Antibody Fv Recognition of an Enamine/Imine Deaminase: A Worked Series of Mutations

The target was an enamine/imine deaminase from Alcaligenaceae, possibly a single domain of it.

Target sequence: MKTWEPRRLAPPAGHYAYAVQTGNLVYLSGVLPDLARGSDFAVQFGTCFERIEAILAEGGLDLSHLVQCTVYLSDITLWDEFNRLYRERLGAHRCARTVVPVGALHFGALIEVQAVAEAIPSTAA

Starting antibody Fv, each chain numbered sequentially from its first residue: VH: QVQLQESGPGLVKPSETLSVTCTVSGGSISKAGVLWGWIRQPPGKGLEWIGSIFNAGYTLYNPSLKSRVTISVDTSKNQFSLKLSSVTAADTAVYYCARGVFISSDYPGYYSTLVFDHWGQGTLVTVSS VL: DIQMTQSPSTLSASVGDSVTITCRASQSVYDLLAWYQQKPGKAPKLLIYKADTLQSGVPSRFSGSGSGTEFTLTISSLQPDDFATYYCQQFYGDTLTFGQGTKLEIK

Predicted starting complex, target first:
């Protein structure tokens, strides 16, 4: 089991790792949006996925390496807008997906995403 | 433009519940992207954060006060309130309400802070028998 | 919890002086530090956020610097209106704490 150490990102703000790898699977910690950049849902979605992409990039990965997304929405009425933005962002890529309404998220965020990715085998050339 | 006004009881007996209300004018308490905080200051002493209420009713409380504190919002009156139970003389203070905003770090990463950019004038609450 | 320690506790100075107030955090808060001014009988007023960014309407004689665990507030060319108590504040890790305050008194 390997904790990813940030090279281009500041250390995590709390007692967690950005990602933990076991075998070929990379487990990301739940990712919240950047609320300082805006509170509109489309902005929160965008900044949340920008952060996911930045974490994946630490290991040479991108969104095409995602195998699972668990999406927490503070309000189920956001589902249709979430689904539209998600399709635009992932394009043809499809991963296992769960979207579930929850109570209040940290700092009043509208979305939090927990993702699992598959690492590129560096020795499989 | 946003203005905050505290309204409190002035005097509370020990072991009772202290209740203070903040009325917001010049803006909606339901505005996304802002949060609402309570800060207190005992006479002649420093500032102590009590807690804050965020979008969708999310709350954070000072760990030292958490077991006794409830912060709530009444959107119909454009108000938010503080309740502090089981008070003692140590709870005598000026109670401030404030509006907070998020600030993102310039460091690459995913952390931010909050700052209070608008404050009420404060209301003194004395705990005495 | 991150503890914030200010120094000095009290500072005496004259109009026209330049002064520096220091705030030390018990662990890194990066650049996420704010400074507030409070006059007797008044609410605090936000002066500086993100260590070095002036709030709108704050005179340029106020400046902030630092990162990590060490931060300073500098007031150049003191005016009579600047004699007040100054607080630093952080909110890293879901707990918001203020420094104990620095009282700036007229000499």
């Amino acid at each position: 089991m390997k904790t990813w150490e940030p090279r281009r990102l500041a250390p995590p703000a709390g007692h967690y790792a950005y990602a933990v790898q076991t075998g070929n699977l990379v487990y990301l910690s739940g990712v919240l949006p950047d609320l300082a950049r805006g509170s509109d849902f489309a902005v929160q979605f965008g900044t949340c996925f920008e952060r996911i992409e930045a974490i994946l990039a630490e290991g040479g990965l991108d969104l095409s390496h995602l195998v699972q997304c668990t999406v927490y929405l503070s309000d189920i009425t956001l589902w249709d807008e979430f689904n539209r933005l998600y399709r635009e962002r992932l394009g043809a890529h499809r991963c296992a997906r769960t979207v579930v309404p929850v109570g209040a998220l940290h700092f009043g965020a509208l979305i939090e995403v927990q993702a699992v990715a598959e690492a590129i085998p560096s020795t499989a050339a | 433009q946003v203005q905050l006004q505290e309204s409190g009881p002035g005097l509370v007996k020990p072991s009772e519940t202290l209740s203070v209300t903040c009325t917001v004018s010049g803006g909606s308490i339901s505005k996304a992207g802002v949060l609402w905080g309570w800060i207190r200051q005992p006479p002649g002493k420093g500032l102590e954060w009590i807690g804050s209420i965020f979008n969708a009713g999310y709350t954070l409380y000072n760990p030292s006060l958490k077991s006794r504190v409830t912060i709530s919002v009444d959107t119909s009156k454009n108000q938010f309130s503080l309740k502090l139970s089981s008070v003692t003389a140590a709870d005598t203070a000026v109670y401030y309400c404030a509006r907070g905003v998020f600030i993102s770090s310039d460091y690459p990463g995913y952390y931010s802070t909050l700052v209070f950019d608008h404050w009420g004038q404060g209301t003194l609450v004395t705990v005495s028998s | 919890d991150i503890q914030m320690t200010q120094s000095p506790s009290t500072l005496s100075a004259s109009v026209g002086d330049s002064v520096t107030i220091t705030c030390r955090a018990s662990q890194s808060v990066y650049d996420l530090l704010a400074w507030y001014q409070q006059k007797p009988g008044k609410a605090p007023k936000l002066l500086i956020y993100k260590a070095d960014t002036l709030q709108s309407g704050v005179p340029s004689r106020f400046s902030g610097s630092g990162s990590g665990t060490e931060f300073t507030l500098t007031i150049s060319s003191l005016q009579p209106d600047d004699f007040a108590t100054y607080y630093c504040q952080q909110f890293y890790g879901d707990t918001l704490t203020f420094g104990q305050g620095t009282k700036l008194e007229i000499k």

All structures here were computational models, and the direction of each change in binding was likewise predicted by computation, with no measurement to confirm it.

1. The first candidate carried the mutation heavy-chain S112Q. It was predicted to be advantageous and became the template. S112, in CDR-H3, had made no lasting contact with the target. Q112 lay lightly against the target's D34, L35, A36 and F107. Elsewhere, the backbone of heavy-chain A32 gained a hydrogen bond to the target's S39, and heavy-chain P108 settled against R8. In exchange, light-chain Y92 lost its hydrogen bond to the backbone of A13, and light-chain D94 lost its packing against H106. A likely reason for the gain is length: glutamine can reach a surface that serine is too short to touch.

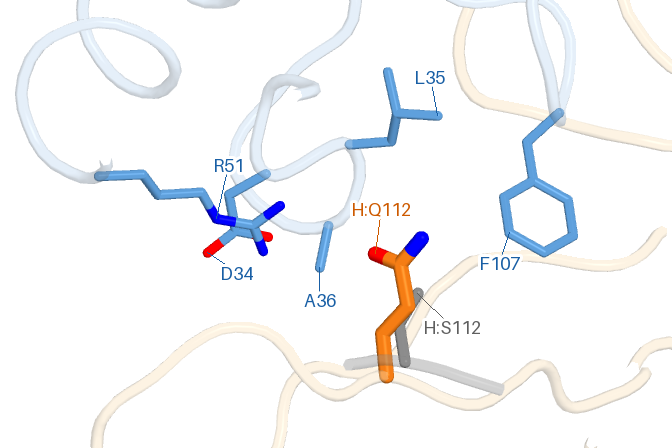
Close-up of heavy-chain S112Q with the target's D34, L35, A36, R51 and F107; the old side chain is gray, the new one orange and the target's residues blue. Only one of the repeated predictions is pictured each time, with dashes for its possible hydrogen bonds; the discussion ignores those that don't recur across predictions.

2. The next candidate combined heavy-chain Y110L + light-chain F91G. The pair was predicted to be tolerated, with binding about level, so the template stayed as it was. Y110, in CDR-H3, had packed against the target's Y18 and R51. L110 kept only a hydrogen bond from its own backbone to R51. In CDR-L3, F91 had rested on the target's F107, and G91, with no side chain, touched nothing. Heavy-chain P108 also let go of R8. These losses would suggest a penalty, and the contacts do not explain why none was predicted.

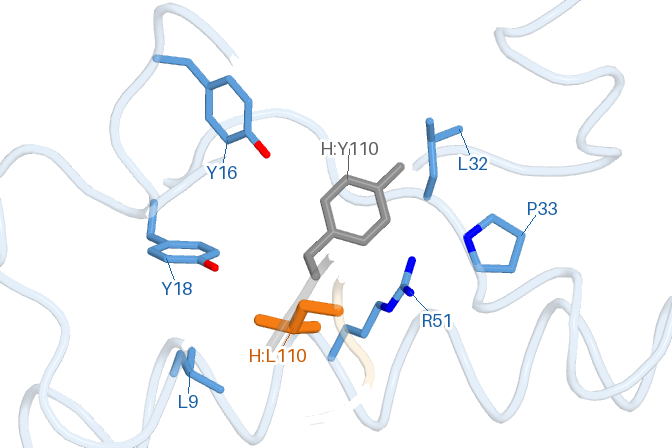
Close-up of heavy-chain Y110L with the target's L9, Y16, Y18, L32, P33 and R51.

3. Heavy-chain Y110F + Y111N came next, both in CDR-H3. This candidate outperformed the template in silico by a wide margin and replaced it. Y110 had touched Y18 and R51 of the target, whereas F110 packed against L9, Y18, R51, A54 and I55. Y111 had packed on A13, and N111 made only light contact with A10, P11 and A13. Heavy-chain Q112 gained a hydrogen bond to D34 and light-chain Y30 gained packing on A10, while heavy-chain P108 again lost R8. Phenylalanine lacks tyrosine's polar hydroxyl, which may suit a site lined by L9, A54 and I55. The two mutations were not separated, so neither can claim the gain.

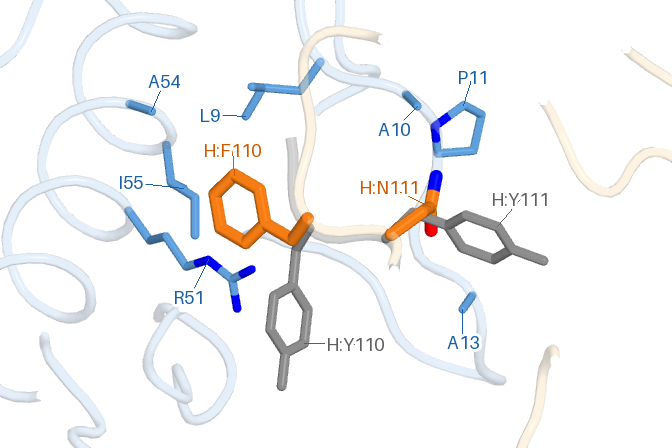
Close-up of heavy-chain Y110F and Y111N with the target's L9, A10, P11, A13, R51, A54 and I55.

4. The fourth candidate paired heavy-chain P108M + Q112F. The predicted effect was negative, and the template was retained. In CDR-H3, P108 had joined the target's A10 through a hydrogen bond between the two backbones. M108 packed on L9 instead, and that link was gone. F112 exchanged glutamine's hydrogen bond to D34 for packing on F107. Heavy-chain N111 gained a hydrogen bond to the backbone of P11, but F110 lost A54. Losing the backbone link to A10 is one plausible cost, though the pair leaves the blame shared.

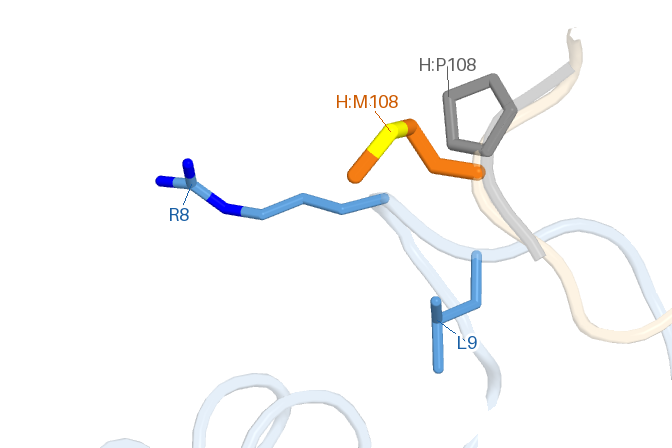
Close-up of heavy-chain P108M with the target's R8 and L9.

5. Heavy-chain F54S + S104V was tested next. It was predicted to be severely damaging, so the template did not change. F54, in CDR-H2, had packed on the target's F107; S54 only grazed G108. S104, in CDR-H3, had hydrogen-bonded to D34; V104 sat loosely near D34, A36 and R51. Heavy-chain L35 gained packing on F107, but N55 lost both its hydrogen bond to the backbone of G108 and its packing there, and A56 lost A104. Serine is too small to replace an aromatic ring, and valine's side chain cannot hydrogen-bond, so either mutation may have contributed.

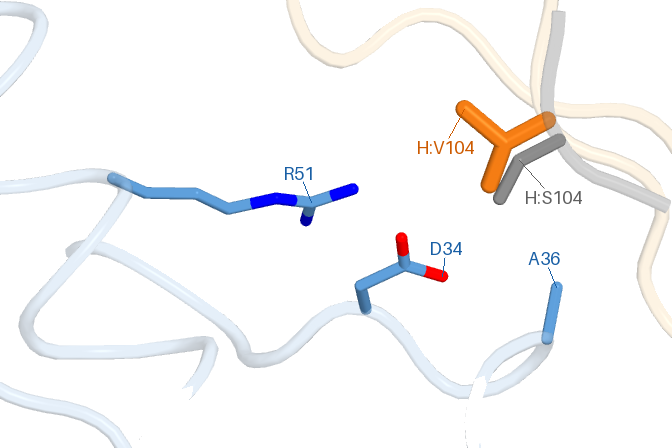
Close-up of heavy-chain S104V with the target's D34, A36 and R51.

6. The sixth candidate was heavy-chain G33L + F110R. It underperformed the template heavily in silico and was set aside. G33, in CDR-H1, had lightly touched the target's S39, and F110 had packed against L9, Y18, R51, A54 and I55. The model could not place the new complex reliably, so no new contacts can be read for L33 or R110. Arginine would bring a positive charge towards R51, which is also positive, and that may be part of the problem. Leucine's added bulk at position 33 cannot be ruled out either.

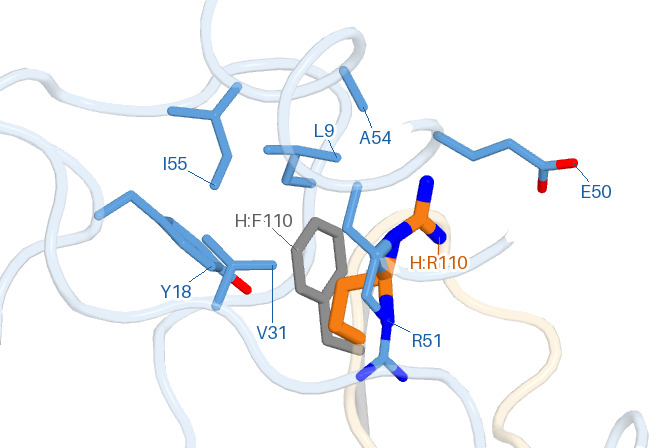
Close-up of heavy-chain F110R with the target's L9, Y18, V31, E50, R51, A54 and I55.

7. Heavy-chain D106T + T113G followed, again in CDR-H3. The pair was predicted to be helpful, and this candidate became the template. Neither position had a lasting contact with the target before or after. The changes appeared in their neighbours: P108 gained packing on L9, N111 gained a hydrogen bond to the backbone of A13, and Q112 gave up its hydrogen bond to D34 for packing on F107. The mutations may have acted indirectly, through the loop, but the contacts do not settle how, or which of the two mattered.

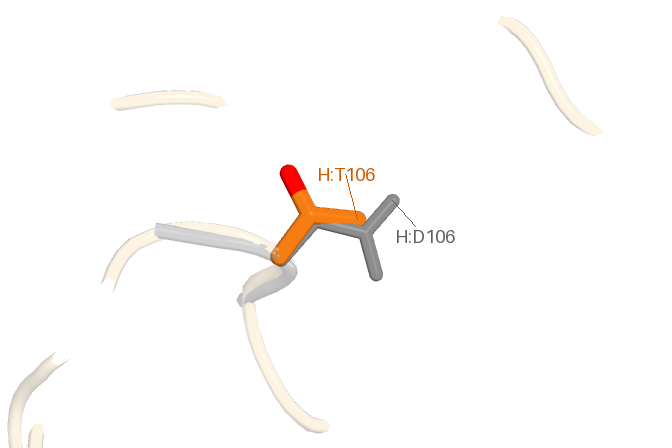
Close-up of heavy-chain D106T, with no target residue close enough to be drawn.

8. A single mutation, heavy-chain S104Y, was tried next. It was predicted to be strongly harmful, and the template stayed. S104 had held the target's D34 by a hydrogen bond. Y104 lost that bond and made only slight contact with D34 and A36. The probable reason is size: tyrosine is much larger than the serine it replaced. With no second mutation present, the predicted loss belongs to this position.

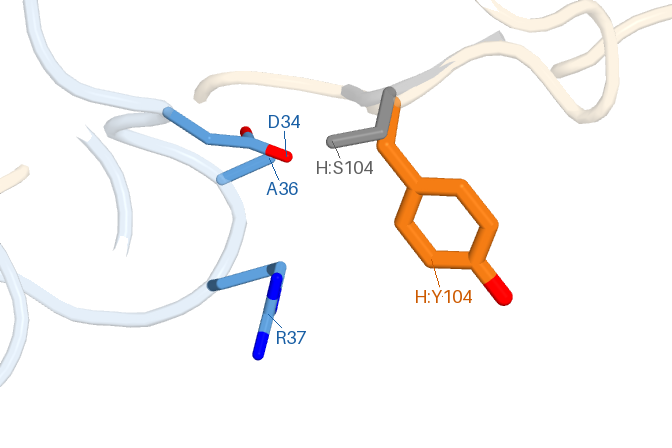
Close-up of heavy-chain S104Y with the target's D34, A36 and R37.

9. Heavy-chain F54I + L60G changed two CDR-H2 positions. The predicted effect was negative, and the template was kept. I54 still packed on the target's F107, as F54 had, but G60 lost the contact that L60 had made with the same residue. Heavy-chain N111 gained packing on A13. Against that, N55 lost its hydrogen bond to the backbone of G108 and its packing there, and A56 lost A104. Glycine has no side chain to offer F107, which may explain part of the loss, although F54I was not tested alone.

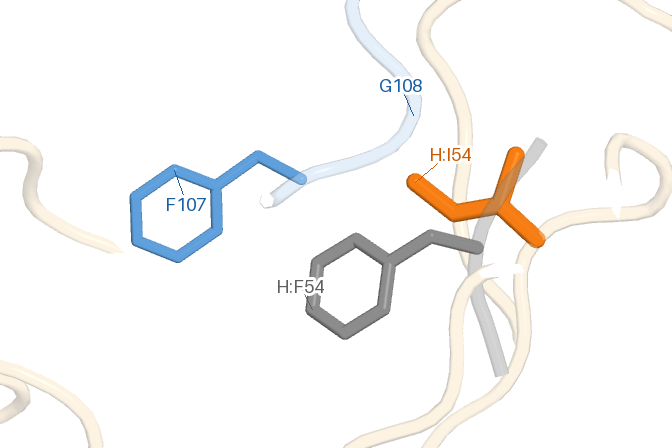
Close-up of heavy-chain F54I with the target's F107 and G108.

10. The tenth candidate joined heavy-chain F102L + light-chain F91W. It fell far below the template in silico and was not carried forward. F102, in CDR-H3, had packed on the target's L35, A36 and F107; L102 kept only L35. W91, in CDR-L3, still packed on F107, as F91 had. Heavy-chain Q112 regained a hydrogen bond to D34, but N55 lost its contacts with G108 and A56 lost A104. Leucine is smaller than phenylalanine and not aromatic, which could account for the lost packing at 102, but the light-chain mutation may also have cost something.

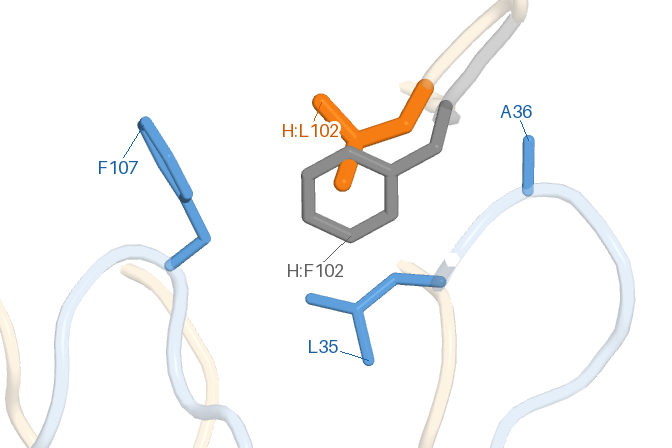
Close-up of heavy-chain F102L with the target's L35, A36 and F107.

11. Next came heavy-chain F110Y + Q112S. The pair was predicted to be highly damaging, leaving the template in place. F110 had packed on the target's L9, Y18, R51, A54 and I55. Y110 shifted to Y16, Y18, V31, R51 and I55, so L9 and A54 were lost. Q112 had packed on F107, while S112 only brushed D34 and R51. There were gains: heavy-chain N111 packed on A13, light-chain Y30 packed on P11, and light-chain Y92 hydrogen-bonded to the backbone of P11. The model showed no hydrogen bond for the new tyrosine, so its polar hydroxyl may have been a cost without a return. Serine's shorter reach at 112 may also have hurt.

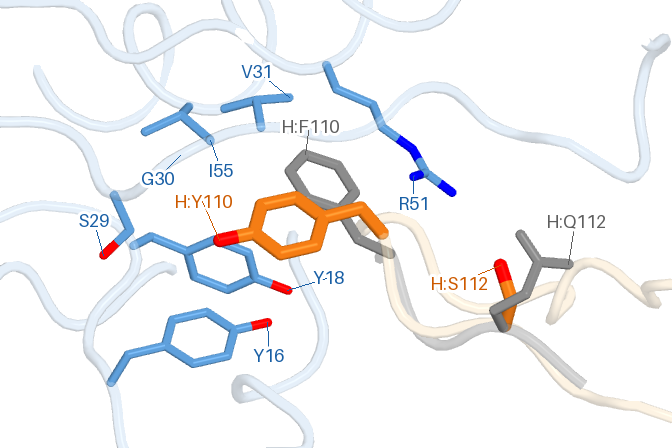
Close-up of heavy-chain F110Y and Q112S with the target's Y16, Y18, S29, G30, V31, R51 and I55.

12. Heavy-chain P108E + light-chain Y30F was predicted to be harmless, with no clear change, so the template stood. P108 had packed on the target's L9 and shared a backbone-to-backbone hydrogen bond with A10. E108 kept that bond and replaced the packing with a salt bridge to R8. In CDR-L1, F30 packed on A10 just as Y30 had. Heavy-chain F110 lost A54. Attraction between opposite charges at E108 and R8 may have offset the lost packing.

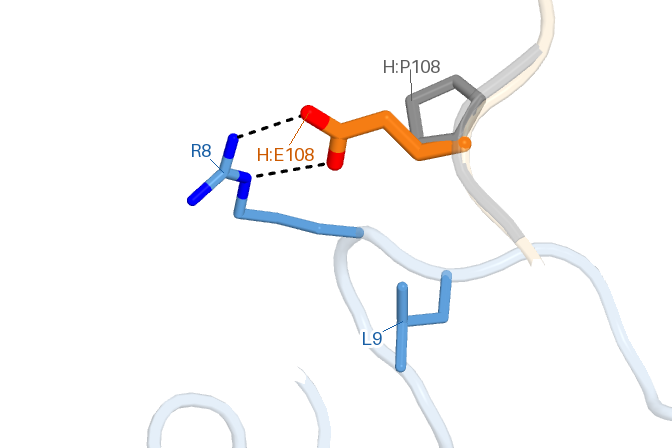
Close-up of heavy-chain P108E with the target's R8 and L9.

13. Heavy-chain F110D was tested alone. It was predicted to be tolerated, roughly matching the template, which was kept. The packing of F110 on the target's L9, R51, A54 and I55 disappeared. The side chain of D110 instead hydrogen-bonded to Y16, Y18 and the backbone of A13, its backbone hydrogen-bonded to Y18, and it also packed on both tyrosines. The backbone of heavy-chain G109 gained a hydrogen bond to R51, while N111 lost its bond to the backbone of A13. The new polar contacts may have compensated for the lost nonpolar ones.

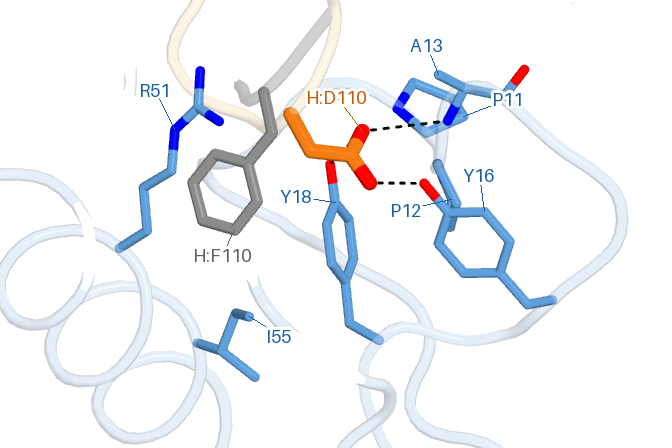
Close-up of heavy-chain F110D with the target's P11, P12, A13, Y16, Y18, R51 and I55.

14. Heavy-chain S104K + F110D then combined that aspartate with a new residue at 104. The predicted effect was negative, and the template remained. K104 replaced serine's hydrogen bond to the target's D34 with a salt bridge, and also packed on D34 and R37. D110 again hydrogen-bonded to Y16, Y18 and the backbone of A13. Heavy-chain P108 lost L9, and N111 lost its bond to the backbone of A13. Because F110D alone had been neutral, S104K is the likelier source of the loss. Lysine's positive charge beside R37, also positive, may have outweighed the salt bridge.

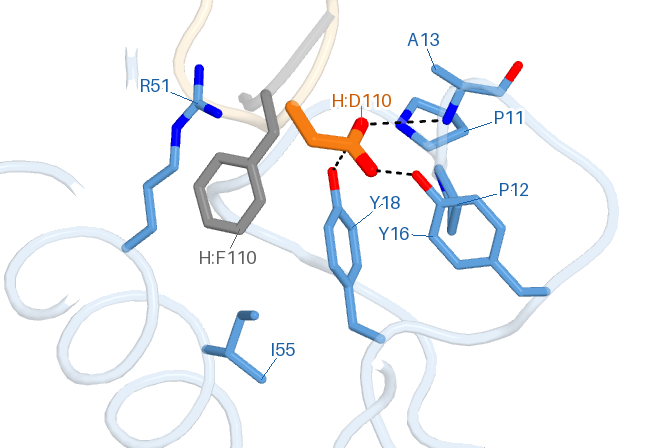
Close-up of heavy-chain F110D, made together with S104K, with the target's P11, P12, A13, Y16, Y18, R51 and I55.

15. Heavy-chain N55S was a single change in CDR-H2. It was predicted to be harmless, about equal to the template, which did not change. N55 had packed on the target's G108 and hydrogen-bonded to its backbone. S55 kept the packing but lost the bond. Serine is small and polar like asparagine, and the contact it preserved may have been enough.

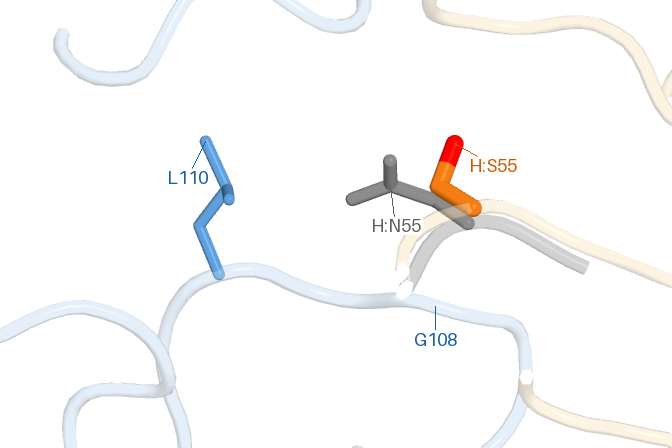
Close-up of heavy-chain N55S with the target's G108 and L110.

16. Heavy-chain Y58S + light-chain Y30W was predicted to be tolerated, with binding essentially unchanged, and the template was kept. Y58, in CDR-H2, had packed on the target's A104, L105, H106 and F107. S58 gave up that packing for a hydrogen bond to the backbone of L105. W30 packed on P11 as well as A10. Heavy-chain L60 gained H106 and N111 gained A13, while N55 lost its hydrogen bond to the backbone of G108. The larger ring at light-chain 30 may have made up for some of the packing lost at 58, but the pair cannot show this.

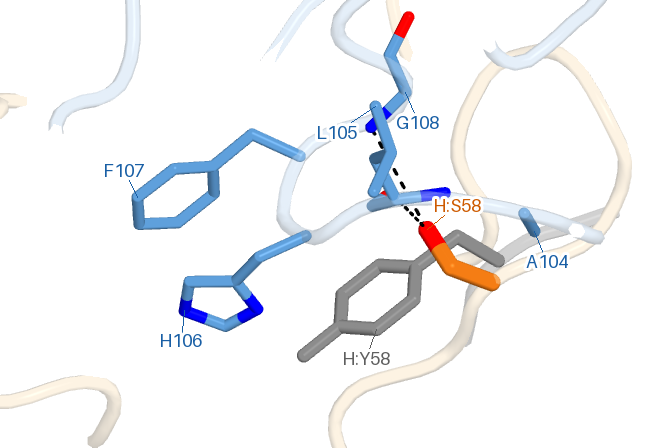
Close-up of heavy-chain Y58S with the target's A104, L105, H106, F107 and G108.

The best design overall was therefore the candidate from trial 7, carrying heavy-chain S112Q, Y110F, Y111N, D106T and T113G. It was predicted to bind far better than the starting antibody.

Final design: VH: QVQLQESGPGLVKPSETLSVTCTVSGGSISKAGVLWGWIRQPPGKGLEWIGSIFNAGYTLYNPSLKSRVTISVDTSKNQFSLKLSSVTAADTAVYYCARGVFISSTYPGFNQGLVFDHWGQGTLVTVSS VL: DIQMTQSPSTLSASVGDSVTITCRASQSVYDLLAWYQQKPGKAPKLLIYKADTLQSGVPSRFSGSGSGTEFTLTISSLQPDDFATYYCQQFYGDTLTFGQGTKLEIK

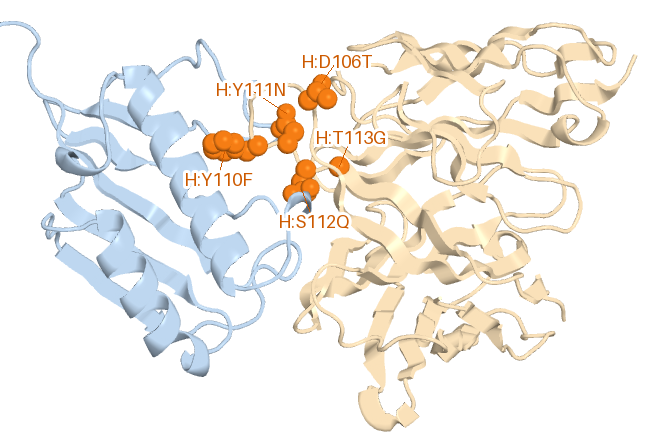
The whole final complex, with the target in pale blue, the binder in pale orange and the side chains that differ from the start as orange spheres.

What does this target want from a binder? The predictions favor a nonpolar, largely aromatic grip on the target's F107, shared by heavy-chain F54, Y58, L60 and F102 and light-chain F91. Phenylalanine looks best kept at heavy-chain 102, and a large nonpolar side chain at 54 and 60, though every test of these three came in a pair. Position 91 is unclear: glycine and tryptophan were each tried only alongside another mutation, with different results.

Beside that patch, heavy-chain 104 should stay small and able to hydrogen-bond to D34. Tyrosine was predicted to be strongly harmful there, lysine probably harmful, and valine was part of a damaging pair. At heavy-chain 110, phenylalanine suits the site formed by L9, Y18, R51, A54 and I55. Aspartate was an acceptable polar alternative, while arginine and a return to tyrosine both appeared in candidates that fared much worse. At heavy-chain 108, the backbone link to A10 seems worth keeping; proline and glutamate both kept it, and the methionine candidate that lost it did worse. Glutamine at heavy-chain 112 was favored over the original serine.

Heavy-chain 55 accepted serine, and heavy-chain 58 and light-chain 30 appeared forgiving in the pairs tested, so these are reasonable places to vary. Finally, heavy-chain 106 and 113 show that residues without target contacts can still matter, even when the contacts do not reveal why.